The starting design was an 87-residue minibinder that rested its first and third helices against the phosphate regulon transcriptional regulatory protein PhoB from Candidatus Woesebacteria. All structures and binding outcomes described here were computed, and none was measured.

Target sequence, possibly a single domain: MEEDKKKTVLVIEDEIVLRDLIVEKLEETSVETIVASTAQEGELKIKEQHPSLILLDIMLPGGMNGFDLLEQLKRDPILKSIPVIVLTNLSTEHKTATEIGAIDYIVKSNISLDEVALKVKNHLQ

Starting binder: MAKRRSREEQLQIVLQLADKYLERFERELERRGGTEDAEEIFLEAFREMMEEAAKEELSDEVFRMLTRTFIKNARYVAARFRRRRRR

Co-folded model of the target and the binder:
């Protein structure tokens, strides 16, 4: 009986350069990743795959930003339990993210991708 | 020959440039945005950012990323500034 499943992280980020590097860093640590380029794509994958953690950019294309998605997730009685780390260029929205229910808020310019991967792993235990 | 920057090193430069000029744009918008066109304040910050970025050894891909990053986040900053001023 195989019960040992890898934890899956959903990375919602539209910038391919950054997303590819994040995925690379996470997968070096045996974490499985899934990706989305819009909040809408992310929402579908969350409902279908129930990731263990979501790494979420705020400024996403397609009309629905990352705060909109975070609000939807935290209103859902089942999906609200999925931890969300916000990874963003916006240095001033920490309070907004925390009030909606993000467990961490990372400004992209302040941190290395190795440190991002470490924060993700720590929240996966 | 100088050592070529990795893709990750270029990303860090871009993220720091975007942060620097987004902070400048917000600061100038707070200072001047009540009496001056926000688009002109935006273009000043954007031009200065691109001049500074031109001094770095960045690939075209990373330059385009810098532009997209600044524009989308500056739009958010400007929209938030306008919301704060509505009655």
């Amino acid at each position: 009986m195989e019960e040992d499943k890898k934890k899956t992280v959903l990375v919602i980020e539209d910038e391919i350069v950054l997303r590819d590097l994040i995925v690379e860093k996470l997968e070096e640590t045996s974490v499985e990743t899934i990706v989305a380029s819009t909040a809408q794509e992310g929402e579908l994958k969350i409902k279908e795959q129930h990731p263990s953690l979501i790494l979420l950019d705020i400024m996403l294309p397609g009309g629905m930003n990352g705060f909109d998605l975070l609000e939807q997730l935290k209103r859902d009685p089942i999906l609200k339990s999925i931890p969300v780390i916000v990874l963003t260029n916006l240095s001033t929205e920490h309070k907004t993210a925390t009030e909606i229910g993000a467990i961490d808020y990372i400004v992209k310019s302040n941190i290395s991708l190795d440190e991002v991967a470490l924060k993700v792993k720590n929240h996966l235990q | 020959m100088a050592k070529r920057r990795s893709r990750e090193e270029q990303l860090q430069i871009v993220l720091q440039l975007a942060d620097k000029y987004l902070e400048r744009f917000e600061r100038e918008l707070e200072r001047r945005g009540g009496t001056e066109d926000a688009e002109e304040i935006f273009l000043e910050a954007f031009r200065e950012m691109m001049e500074e970025a031109a001094k770095e050894e960045l690939s075209d891909e990373v330059f385009r990323m810098l532009t997209r990053t600044f524009i989308k986040n500056a739009r958010y900053v400007a929209a938030r500034f306008r919301r704060r001023r509505r009655r």

On binder helix 1, Arg7 and Leu11 covered a hydrophobic patch formed by target Val17, Leu18 and Leu21, while Glu8 paired with target Lys25. On helix 3, Arg68 and Lys72 faced the acidic target loop carrying Asp14 and Glu15, Asn73 and Tyr76 lay against target Met59 and Leu90, and Arg80 reached target Glu93. Each trial was compared with the reference, the best design up to that point.

## Trial 1: Positions 7, 8, 65 and 69

Combining p.Arg7Met, p.Glu8Tyr, p.Met65Tyr and p.Thr69Gln gave a large predicted loss. The original residues, spread over both helices, had contacted target Glu15, Val17, Lys25 and Asn89. The variant could not be placed reliably on the target, so its contacts were unknown and no single swap could be blamed.

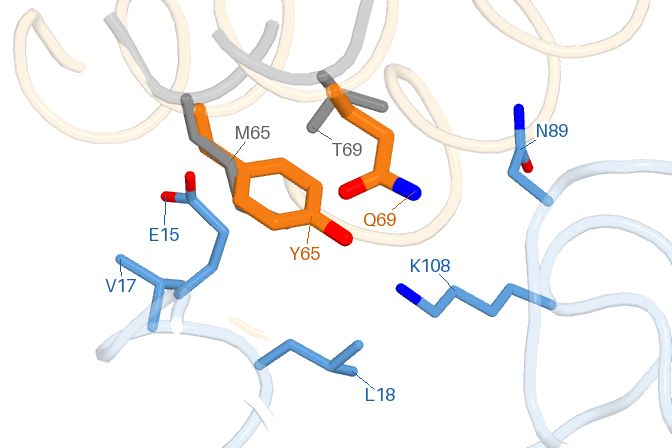
The swaps p.Met65Tyr and p.Thr69Gln, with old side chains gray, new ones orange, and target Glu15, Val17, Leu18, Asn89 and Lys108 blue. These views use one predicted model apiece and draw its polar contacts as dashes; some don't hold up in repeat predictions, and the text doesn't count them.

## Trial 2: Glutamine at 68

The helix 3 swap p.Arg68Gln was predicted to diminish binding. Arginine had formed a salt bridge with target Glu15, which the shorter, neutral glutamine only grazed, suggesting that charge and reach mattered here. Binder Asn73 also lost its contact with target Met59.

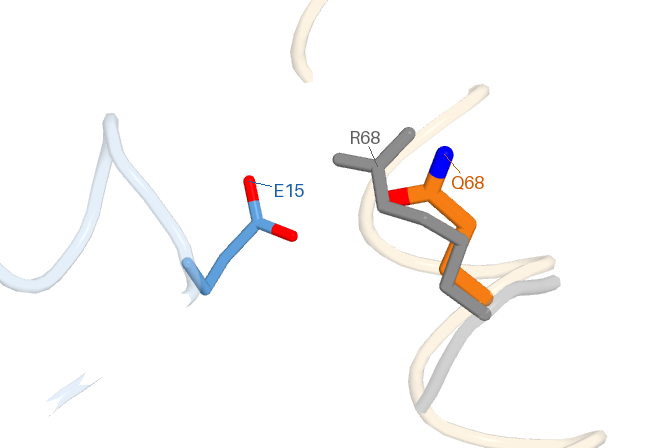
The swap p.Arg68Gln beside target Glu15.

## Trial 3: Leucine at 5

With p.Arg5Leu, predicted binding was essentially unchanged, and the swap was not kept. Neither side chain at this loop position made a lasting target contact, which probably explained the indifference.

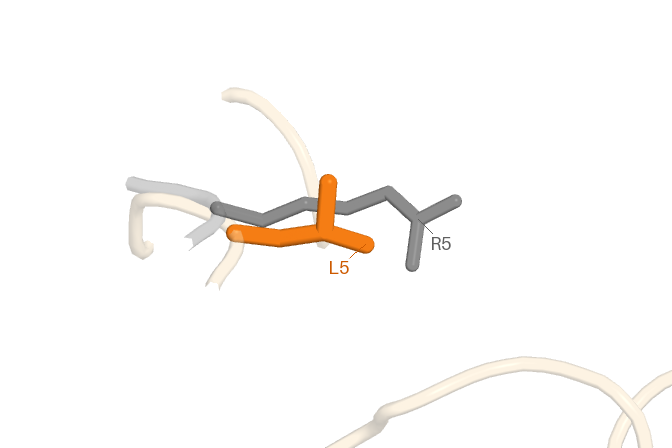
The swap p.Arg5Leu, with no target residue near enough to draw.

## Trial 4: Asparagine at 8

On helix 1, p.Glu8Asn made a much poorer predicted binder. The salt bridge to target Lys25 gave way to glancing contact with target Leu21 and Leu113, so the short amide apparently offered little in exchange for the charge. Binder Lys72 also lost its pairing with target Glu15.

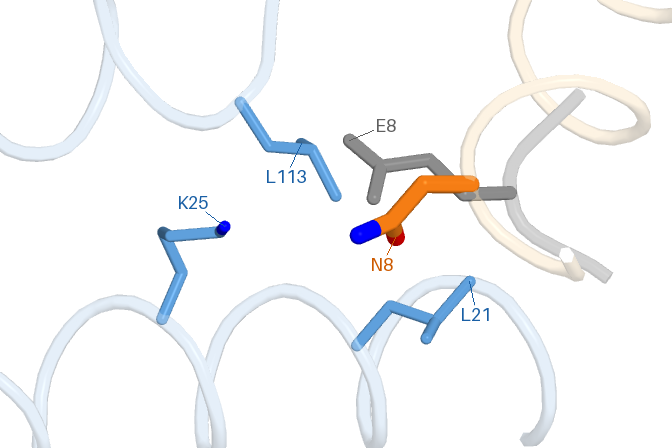
The swap p.Glu8Asn among target Leu21, Lys25 and Leu113.

## Trial 5: Lysine at 80

The p.Arg80Lys variant ranked about level with the reference, which stayed in place. At this helix 3 position, lysine kept the salt bridge to target Glu93 but dropped the hydrogen bond to target Thr92, implying that this bond contributed little.

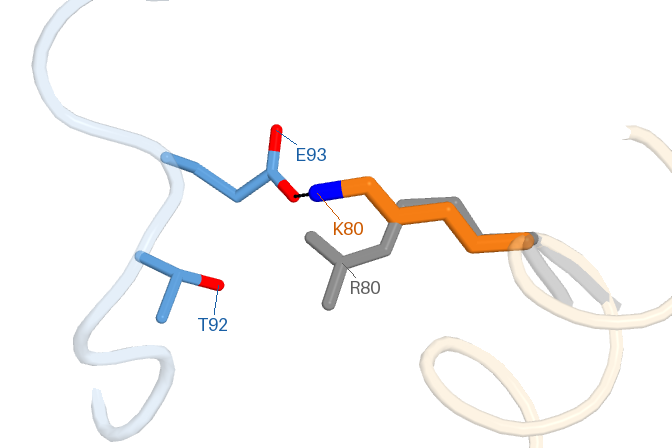
The swap p.Arg80Lys with target Thr92 and Glu93.

## Trial 6: Tyrosine at 68

A design carrying p.Arg68Tyr was predicted to bind worse. Tyrosine lay against target Asp14 and hydrogen-bonded to it, but the salt bridge to target Glu15 was gone. Binder Lys72 also exchanged target Glu15 for Asp57. As with glutamine, a neutral residue seemed an inadequate substitute beside this acidic loop.

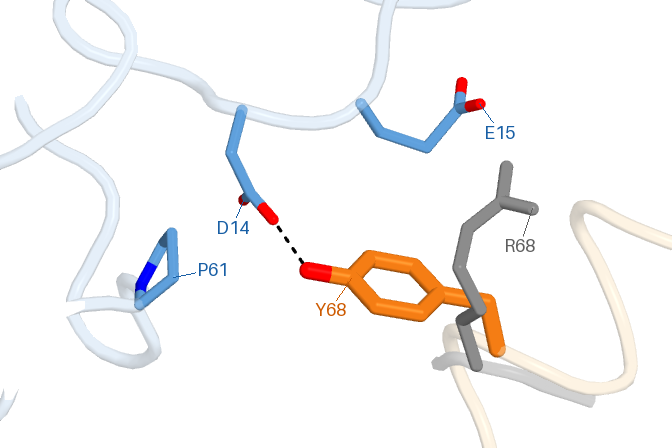
The swap p.Arg68Tyr near target Asp14, Glu15 and Pro61.

## Trial 7: Positions 7, 22, 72 and 80

Together, p.Arg7Phe, p.Leu22Phe, p.Lys72Glu and p.Arg80Gln ranked far lower, and no dependable binding arrangement emerged. Binder Lys72 had bridged target Asp14 and Glu15 and hydrogen-bonded to the backbone of target Met59. Glutamate there would plausibly be repelled, although the accompanying swaps prevented a firm attribution.

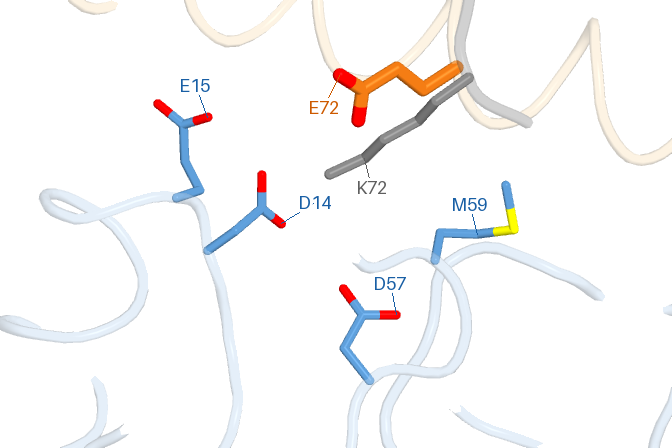
The swap p.Lys72Glu with target Asp14, Glu15, Asp57 and Met59.

## Trial 8: Positions 7, 8, 68 and 77

The set p.Arg7Leu, p.Glu8Asp, p.Arg68Lys and p.Val77Ile was predicted to diminish binding sharply. Binder Leu7 touched target Leu21 as well as Val17, and Asp8 still paired with target Lys25. However, Lys68 scarcely reached target Glu15, and Ile77 lost valine's faint contact with target Leu90. Retaining a charge thus did not guarantee a salt bridge, though the cause of the loss was not isolated.

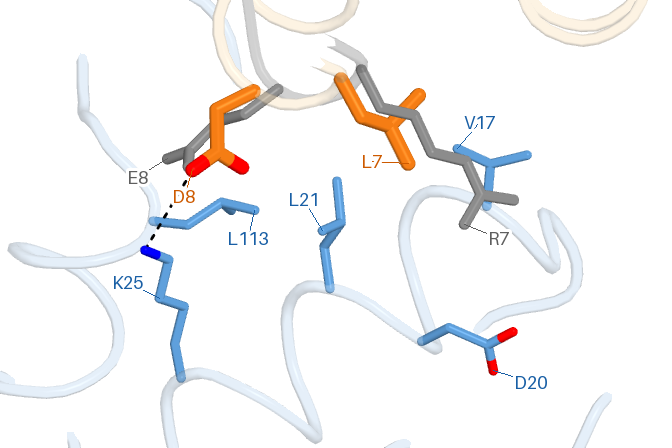
The swaps p.Arg7Leu and p.Glu8Asp near target Val17, Leu21 and Lys25.

## Trial 9: Serine at 77

On helix 3, p.Val77Ser produced a large predicted loss. Valine had only brushed target Leu90 and serine made no stable contact, a difference too small to explain the result. The effect may have been indirect, since binder Thr69, Lys72 and Asn73 lost interactions with target Asn89, Glu15 and Leu90, respectively.

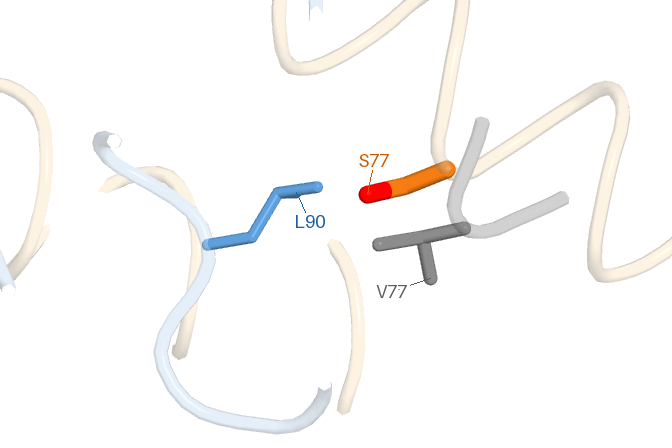
The swap p.Val77Ser beside target Leu90.

## Trial 10: Tyrosine at 8

Made alone, p.Glu8Tyr ranked far below the reference. The tyrosine settled against target Leu113 and hydrogen-bonded to its backbone, but these contacts apparently could not replace the salt bridge to target Lys25. This swap may therefore have contributed to the loss in trial 1.

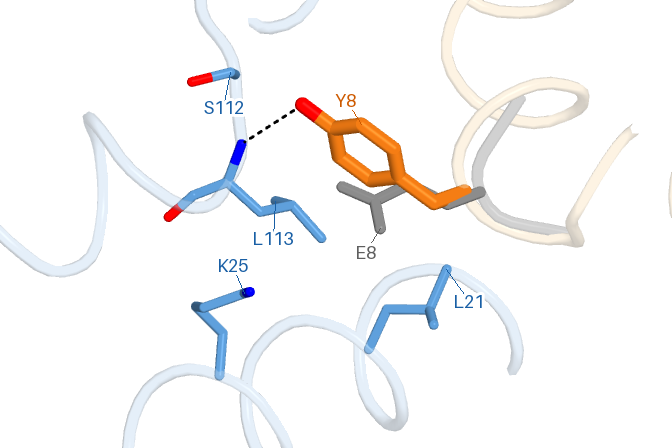
The swap p.Glu8Tyr among target Leu21, Lys25, Ser112 and Leu113.

## Trial 11: Positions 7, 11, 68 and 72

With p.Arg7Tyr, p.Leu11Phe, p.Arg68Lys and p.Lys72Glu, the design was predicted to bind much worse. The swaps altered residues facing both the target's hydrophobic patch and its acidic loop, and the binder's placement became uncertain. Charge reversal at binder position 72 was again a plausible but unproven cause.

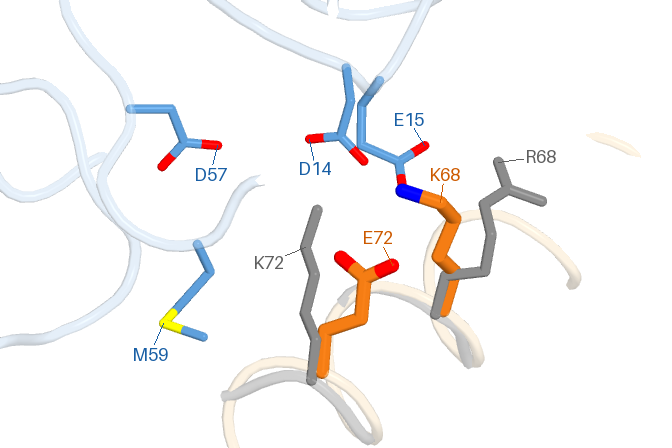
The swaps p.Lys72Glu and p.Arg68Lys, overlaid on the earlier design's pose, with target Asp14, Glu15, Asp57 and Met59.

## Trial 12: Positions 8, 26, 76 and 80

The combination p.Glu8Phe, p.Glu26Ile, p.Tyr76Leu and p.Arg80Glu yielded a poorer predicted binder. Binder Phe8 contacted target Ile111 and Leu113 instead of Lys25. Leu76 retained target Met59 but lost Leu90 and Glu93, while binder Ile26 and Glu80 made no persistent contact. The lost charge pairs and aromatic surface may jointly have outweighed the new packing.

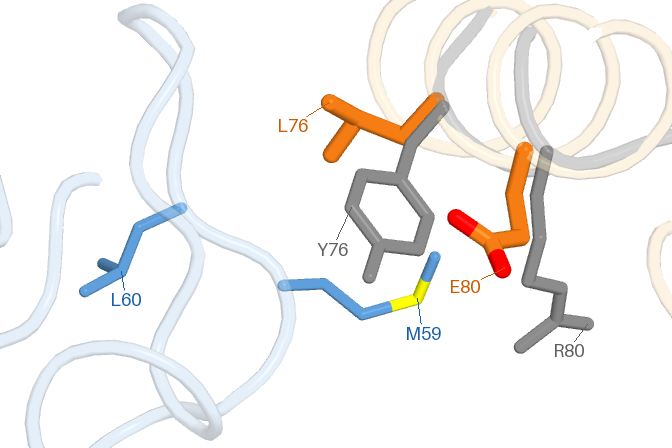
The swaps p.Tyr76Leu and p.Arg80Glu, with the old binder overlaid on the new pose, near target Met59 and Leu60.

## Trial 13: Isoleucine at 18

On helix 1, p.Ala18Ile was predicted to boost binding, and the variant became the reference. Alanine had made no lasting contact, whereas isoleucine reached target Asn89, probably filling unused space. Binder Thr69 lost its own contact with that residue, and binder Gln16 gained a hydrogen bond to the backbone of target Ser109.

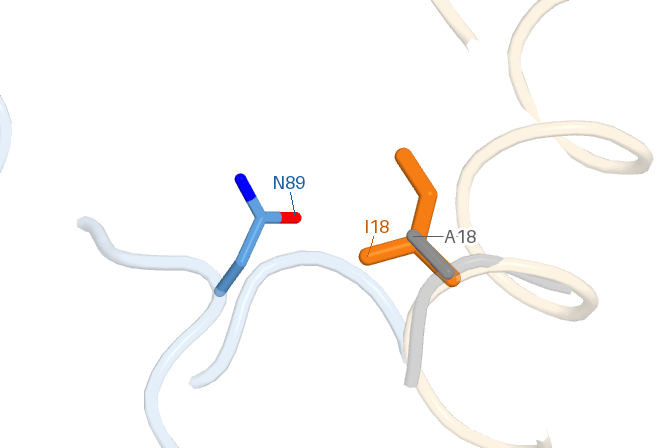
The swap p.Ala18Ile beside target Asn89.

## Trial 14: Glycine at 19

Adding p.Asp19Gly brought a predicted gain and was carried forward. Aspartate had rested against target Ser109, which glycine hardly touched, so the local contact did not explain the gain. Removing the side chain may have let helix 1 settle differently: binder Leu22 now met target Asn89 and binder Glu26 hydrogen-bonded to target Thr92, while binder Leu15 and Gln16 released target Ser109.

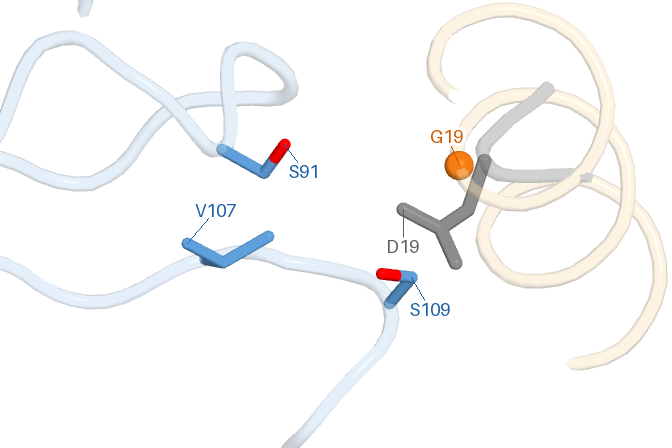
The swap p.Asp19Gly near target Ser91, Val107 and Ser109.

## Trial 15: Threonine at 8

The p.Glu8Thr variant ranked lower and was set aside. Glutamate had contacted target Leu21 and paired with Lys25, despite lying near the negatively charged target Asp114. Threonine merely skimmed Leu21, suggesting that the salt bridge was worth more than any relief from repulsion.

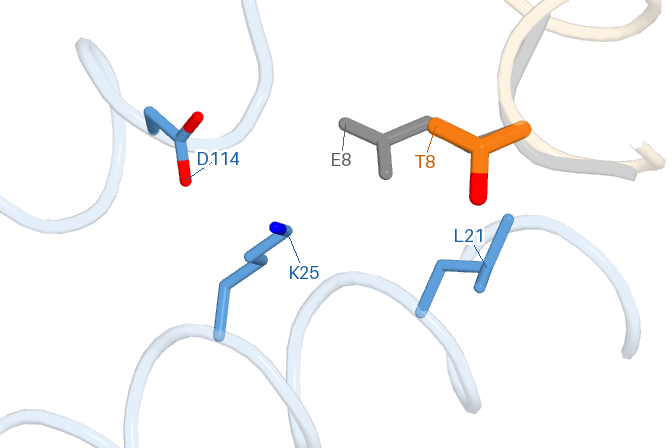
The swap p.Glu8Thr with target Leu21, Lys25 and Asp114.

## Trial 16: Positions 11, 62, 64 and 73

Together, p.Leu11Ala, p.Val62Phe, p.Arg64Gly and p.Asn73Asp ranked higher, and all were kept. Binder Ala11 largely withdrew from the hydrophobic patch, while Phe62, unlike valine, reached target Val17 and Leu21 from helix 3, possibly using the vacated room. Binder Asp73 stayed against target Met59 and traded contact with Leu90 for a hydrogen bond to Asn89. Position 64 had no regular target contact before or after. No swap could be credited individually.

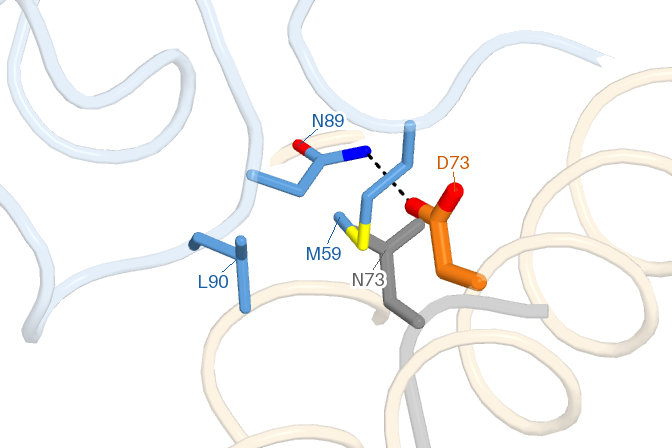
The swap p.Asn73Asp among target Met59, Asn89 and Leu90.

## What the predictions favored

The best design came from trial 16 and also retained p.Ala18Ile and p.Asp19Gly. It was predicted to bind far better than the start, with a confidently modelled interface.

Final binder: MAKRRSREEQAQIVLQLIGKYLERFERELERRGGTEDAEEIFLEAFREMMEEAAKEELSDEFFGMLTRTFIKDARYVAARFRRRRRR

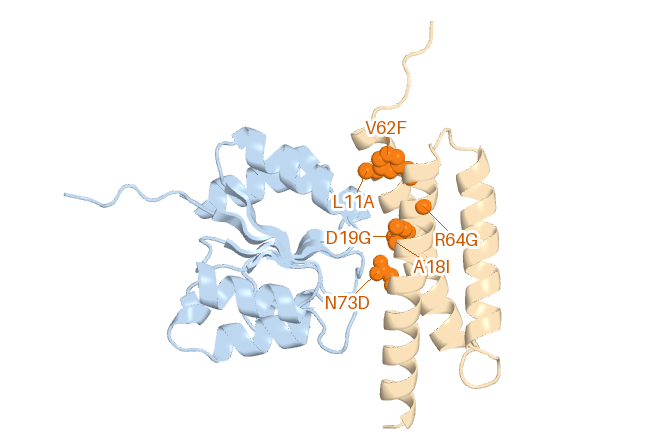
The final complex, with the target pale blue, the binder pale orange and side chains differing from the start as orange spheres.

The predictions favored complementary charges with sufficient reach: binder Glu8 for target Lys25, Arg68 for target Glu15, and Lys72 for target Asp14 and the Met59 backbone. Either arginine or lysine at binder position 80 served target Glu93.

They also favored hydrophobic coverage, with binder Leu15, Phe62 and Met65 over the target's Val17, Leu18 and Leu21 patch, Ile18 and Leu22 against target Asn89, and Tyr76 on target Met59. Glycine was preferred to aspartate at binder position 19, whereas Ala11, Phe62, Gly64 and Asp73 were supported only as a group.

The changes to avoid, as modelled, were neutral replacements for binder Glu8 or Arg68, even those that made new contacts, and serine in place of Val77. An acidic residue at position 72 also appeared unfavorable, although it was tested only alongside other swaps.